Mutational analysis of a minibinder against a Desmospora acetyltransferase

The target was an acetyltransferase (GNAT) family protein from Desmospora.

Target sequence: MPEPSLRFTVYTAAEKPELLAAINQLSRISFPRFLFEGDRDISQNWDPIMERYPECQFALFEGEEMVGGGVTVPLAWNGSIDDLPDSFERILDTGERETPNVLCATAGLVVDEHQGRGISRDVLLAMRNIALQQGLSSLIVPVRPNHKERYPLVAIEDYIQWRRDDGLLYDPWMRVHERLQAKILKIMPQAAVVRGTIQQWEEWTGMKFLSDGTYVVPGALTPVEIDLAQNEGIHIEPNVWMEHKVRD

Starting minibinder sequence: RTRSLFVFVRIGGKTRAFFFFQEDDLDALRRKLRRVRDRASDDAEIVVLGFGFASREELEEFLRSVR

All structures and all statements about binding came from computational prediction, not from measurement.

The first variant, T15I, was predicted to improve binding relative to the starting design. T15, on the binder's second strand, had only grazed target Q25 and I29. The isoleucine packed against target I29 and V111, nonpolar partners that plausibly suited it better, and its backbone hydrogen-bonded to target E113. The pose shifted: binder S4 gained a hydrogen bond to target E18, while binder F18 lost its backbone hydrogen bond to target M66. This variant became the template for further mutation.

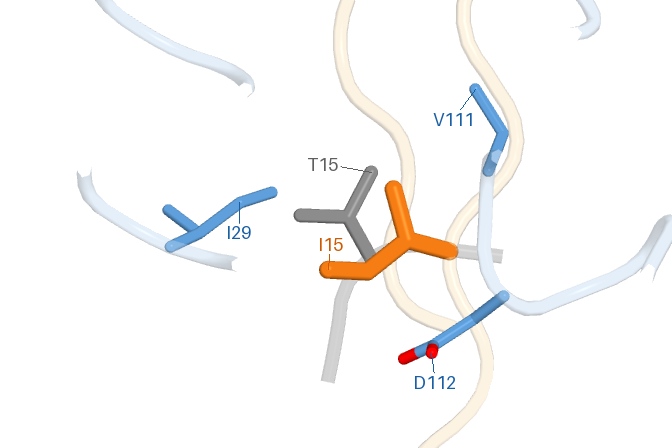
T15I near target I29, V111 and D112, with the old binder laid onto the new pose, the old side chain in gray, the new one in orange and target residues in blue. Only one of the repeated predictions is pictured each time, with dashes for its possible hydrogen bonds; a bond that most other predictions lack is treated as absent in the text.

F18I, on the same strand, was predicted to improve binding greatly. In the template, F18 lay against target E65. The isoleucine packed on target M66 and V111 and restored the backbone hydrogen bond to M66, suggesting that a compact, β-branched residue seated the strand better. As the pose moved again, binder F6 reached target F61, and binder R16 gained a salt bridge to target D112 and replaced I15 as the backbone partner of target E113. T15I/F18I became the template.

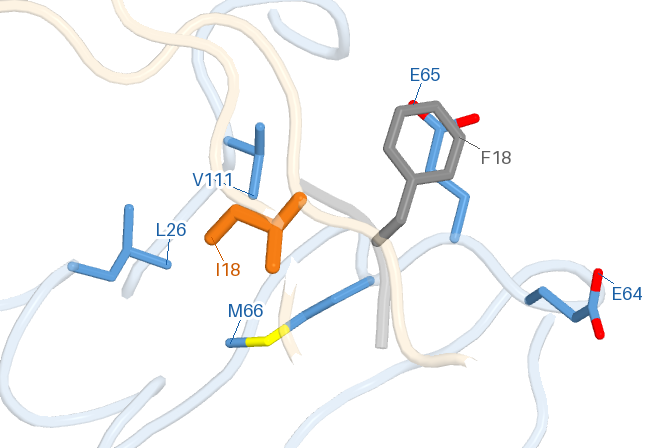
F18I with target L26, E64, E65, M66 and V111.

F21W was predicted to impair binding. Like the phenylalanine, this second-strand tryptophan rested on target E64, and it added a hydrogen bond there. However, binder K32 no longer packed on E64, and binder R16 lost its salt bridge to target D112 and its backbone bond to E113. These losses may have outweighed the new bond, and F21 was retained.

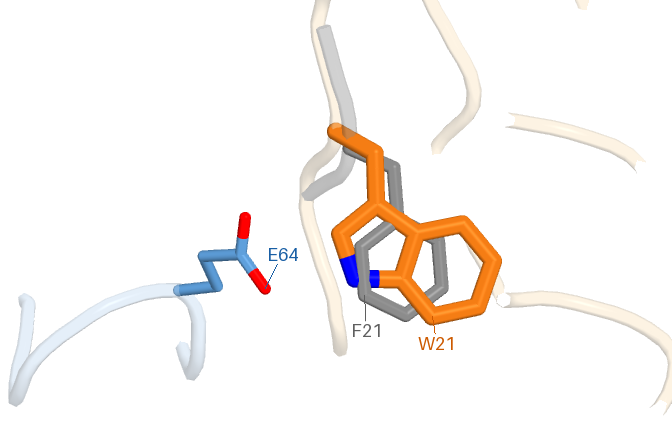
F21W beside target E64.

On the first strand, S4N was predicted to impair binding severely. The serine had both packed against and hydrogen-bonded to target E18. Asparagine kept only the hydrogen bond, and binder F20 also lost contact with E18. The larger amide possibly fitted less closely against this target helix, and the mutation was dropped.

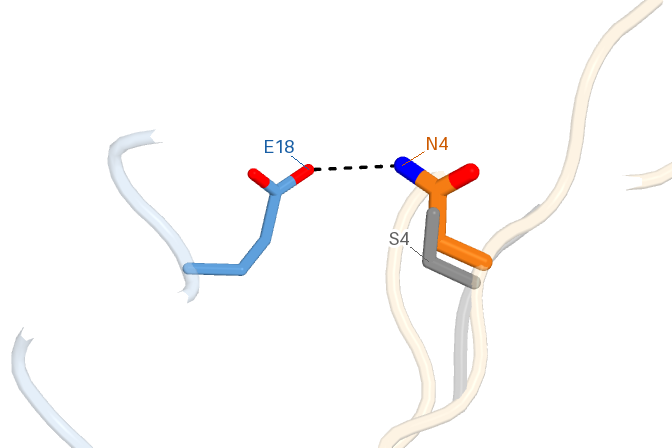
S4N beside target E18.

A large predicted impairment of binding followed from I18L/D24T. Leucine lay against target E65, giving up the isoleucine's packing on target M66 and V111 and its backbone bond to M66. Binder position 24, in a loop, had no stable target contact with either residue. The altered branching at position 18 was the likelier cause, although the mutations were not separated. Neither was kept.

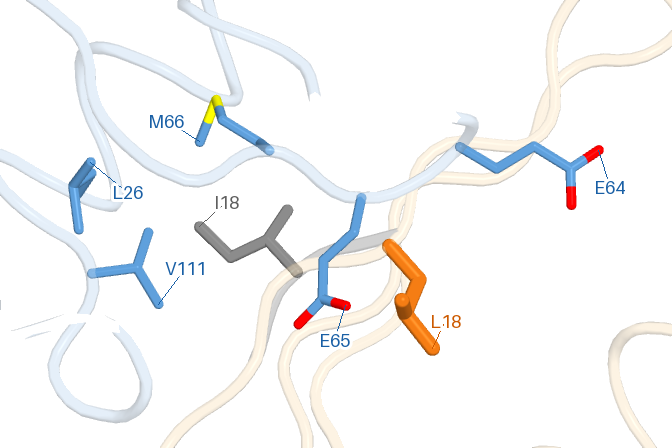
I18L with target L26, E64, E65, M66 and V111.

A17P was predicted to impair binding strongly. The alanine had made only marginal contact with target E65, V111 and E113. Proline packed on E65, but the adjacent binder R16 lost its salt bridge to target D112 and its backbone bond to E113. Proline lacks an amide hydrogen and restricts the backbone, so it may have distorted the second strand. The template was unchanged.

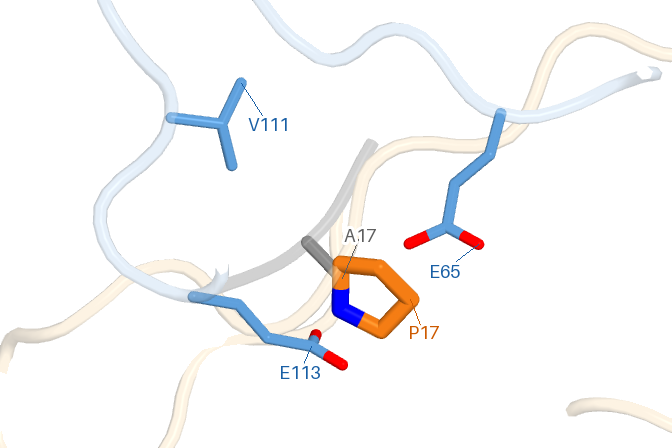
A17P with target E65, V111 and E113.

The double mutation R16H/K32Y was predicted to impair binding markedly and was discarded. In the template, R16 formed salt bridges with target D112 and E113, and K32, on the binder's first helix, formed one with target E64. The variant could not be placed reliably on the target. Removing positive charge opposite these acidic loops was a plausible cause, but the share of each mutation was unknown.

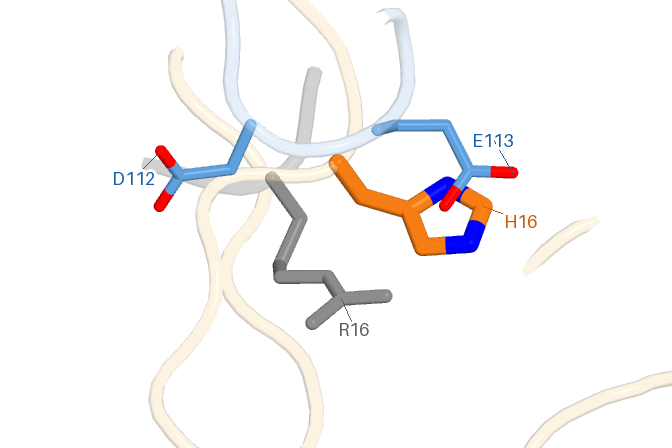
The R16H site with target D112 and E113.

With F6W, the prediction was for impaired binding. Tryptophan touched the same target residues as the first-strand phenylalanine: E18, L19, A22 and F61. Yet binder S4 disengaged from target E18, and binder R16 lost its salt bridge to target D112. The bulkier ring may have been accommodated at the expense of other contacts, and F6 stayed.

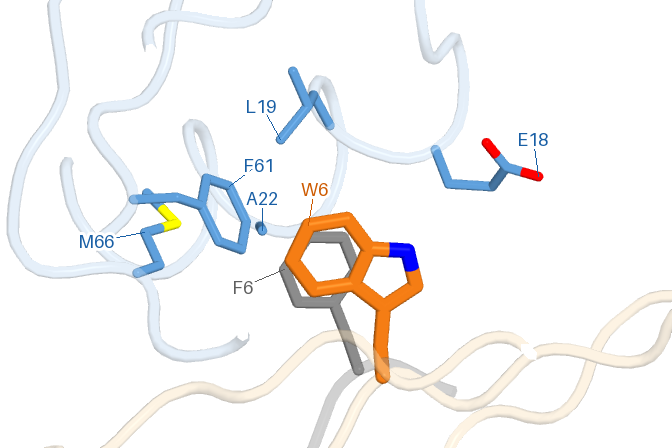
F6W with target E18, L19, A22, F61 and M66.

F8K/Q22D was predicted to impair binding substantially. Binder F8, on the first strand, had covered target A22 and Q25, whereas binder Q22, on the second, lay at the fringe of target K16 and E18. No dependable pose emerged for the variant. Replacing a packed ring with a charge, or placing an acid near target E18, could each have contributed. Both mutations were set aside.

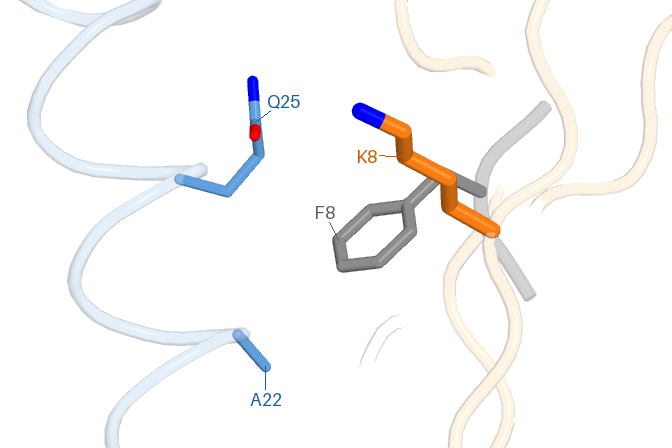
The F8K site with target A22 and Q25.

For F6H, the predicted impairment of binding was large. The phenylalanine had occupied a mostly nonpolar patch around target L19, A22 and F61, while the histidine variant gave no trustworthy pose. A smaller, more polar ring presumably suited this patch poorly, and the template was retained.

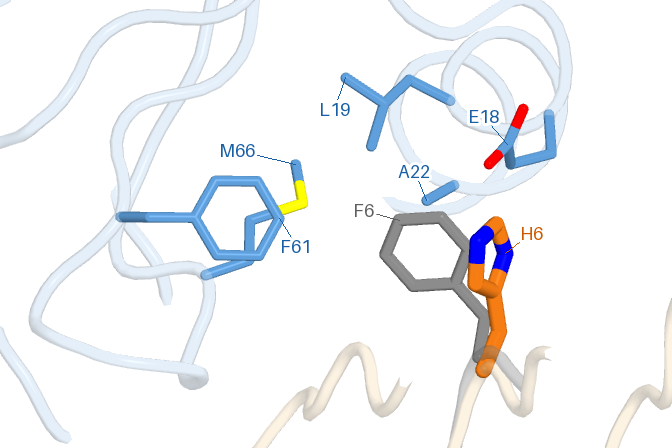
The F6H site with target E18, L19, A22, F61 and M66.

F20E, on the second strand, was predicted to impair binding sharply. The phenylalanine had packed against target K16, E18 and F61. Glutamate preserved the F61 contact and the backbone hydrogen bond to target E64 and formed a salt bridge with K16, but it brought a negative charge close to E18, from which binder S4 detached. Repulsion and lost aromatic surface probably outweighed the salt bridge. F20 was kept.

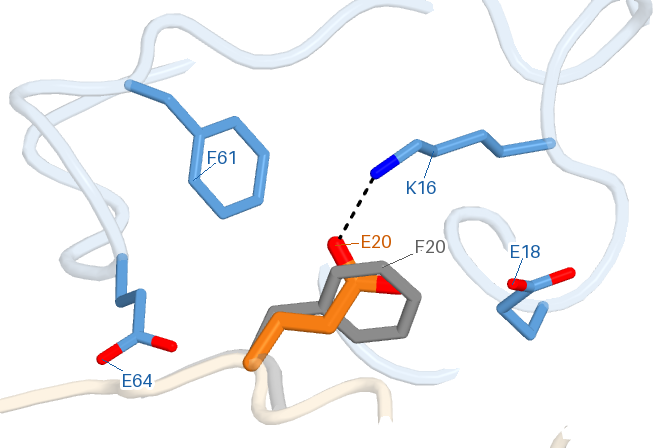
F20E with target K16, E18, F61 and E64.

Binding was predicted to be greatly impaired by F8V. Where phenylalanine had packed on target A22 and Q25, valine scarcely reached Q25. Binder S4 also lost its hold on target E18, and binder R16 its salt bridge to target D112. Valine appeared too short to reach across to the target helix, and it was not adopted.

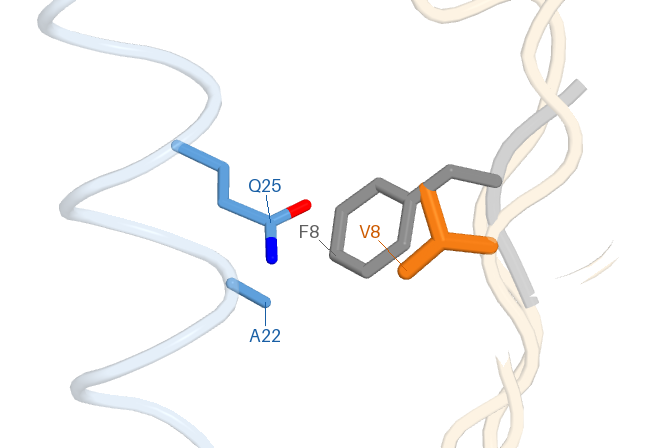
F8V with target A22 and Q25.

K32R/F51W was predicted to impair binding considerably and was not carried forward. Arginine maintained the lysine's packing and salt bridge with target E64, and the third-strand tryptophan lay against target E18, as the phenylalanine had. The contacts did not explain the result, which could not be assigned to either mutation.

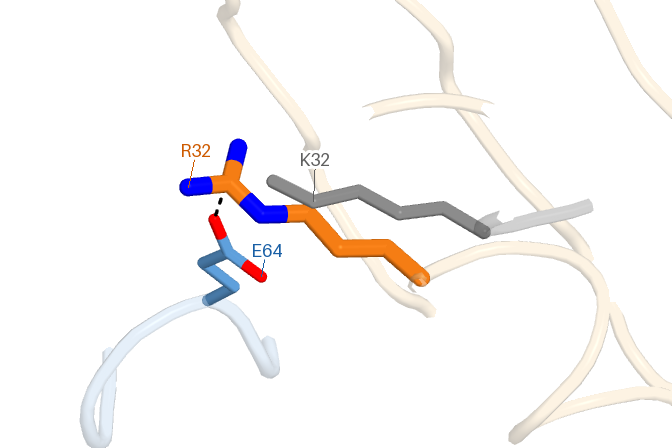
K32R beside target E64.

The single mutation K32I was predicted to impair binding. The lysine's salt bridge and packing with target E64 disappeared, and isoleucine found no lasting partner. Binder R16 also lost its bridge to target D112 and its backbone bond to E113. A short, uncharged side chain seemed unable to engage E64 from the binder helix, so K32 remained.

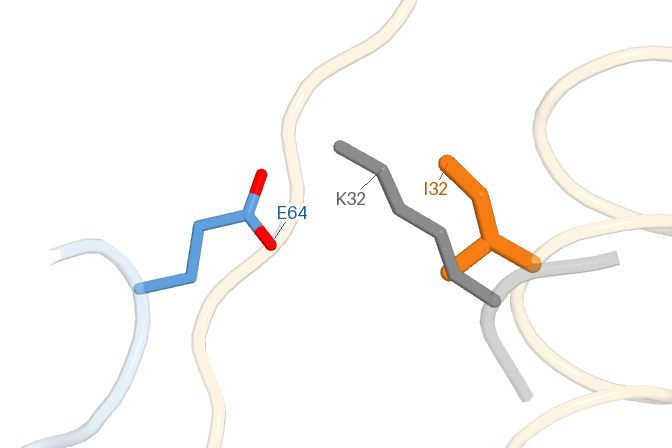
K32I beside target E64.

A17R/D42A was predicted to improve binding. Where A17 had hardly met the target, arginine formed a salt bridge with target E65 and packed on E113, adding positive charge to an acidic region. Binder loop position 42 had no persistent target contact before or after. The arginine was thus the more likely source of the gain, although neither mutation was tested alone. Both entered the template.

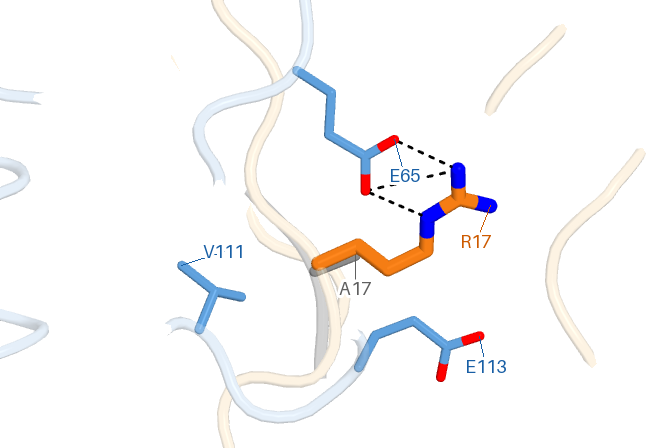
A17R with target E65, V111 and E113.

I18V was predicted to leave binding essentially unchanged. Valine reproduced the isoleucine's packing on target M66 and V111 and its backbone bond to M66, while binder I15 gained contact with target L26. This was consistent with β-branching mattering more than the extra carbon. The template kept I18.

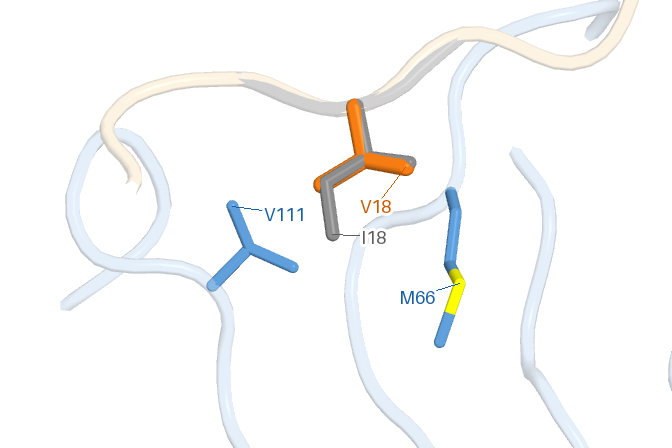
I18V with target M66 and V111.

The best design overall was T15I/A17R/F18I/D42A. It had a confidently modelled interface and was predicted to bind far better than the starting design.

Final sequence: RTRSLFVFVRIGGKIRRIFFFQEDDLDALRRKLRRVRDRASADAEIVVLGFGFASREELEEFLRSVR

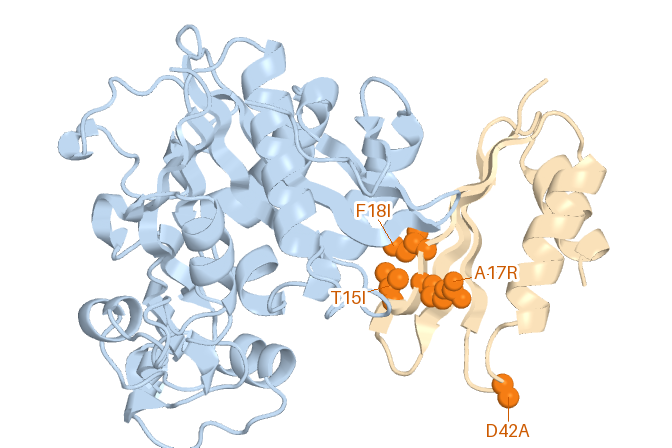
The final complex, with the target in pale blue, the binder in pale orange and side chains that differ from the start as orange spheres.

Overall, the predictions favored a binder whose second strand made backbone hydrogen bonds from positions 16, 18 and 20 to target E113, M66 and E64, respectively. Position 18 was best served by isoleucine or valine against target M66 and V111, and position 15 by isoleucine near target I29. Phenylalanine was preferred at binder positions 6, 8 and 20, covering target F61 and the helix around E18 to Q25, with serine at position 4 against target E18. Positive side chains suited the acidic surroundings: binder R16 for target D112 and E113, K32 for target E64, and probably R17 for target E65.

The predictions disfavored tryptophan at binder positions 6 and 21, histidine at 6, asparagine at 4, valine at 8, proline at 17, glutamate at 20 and isoleucine at 32. An added hydrogen bond or salt bridge was not favored when established contacts were lost along with it.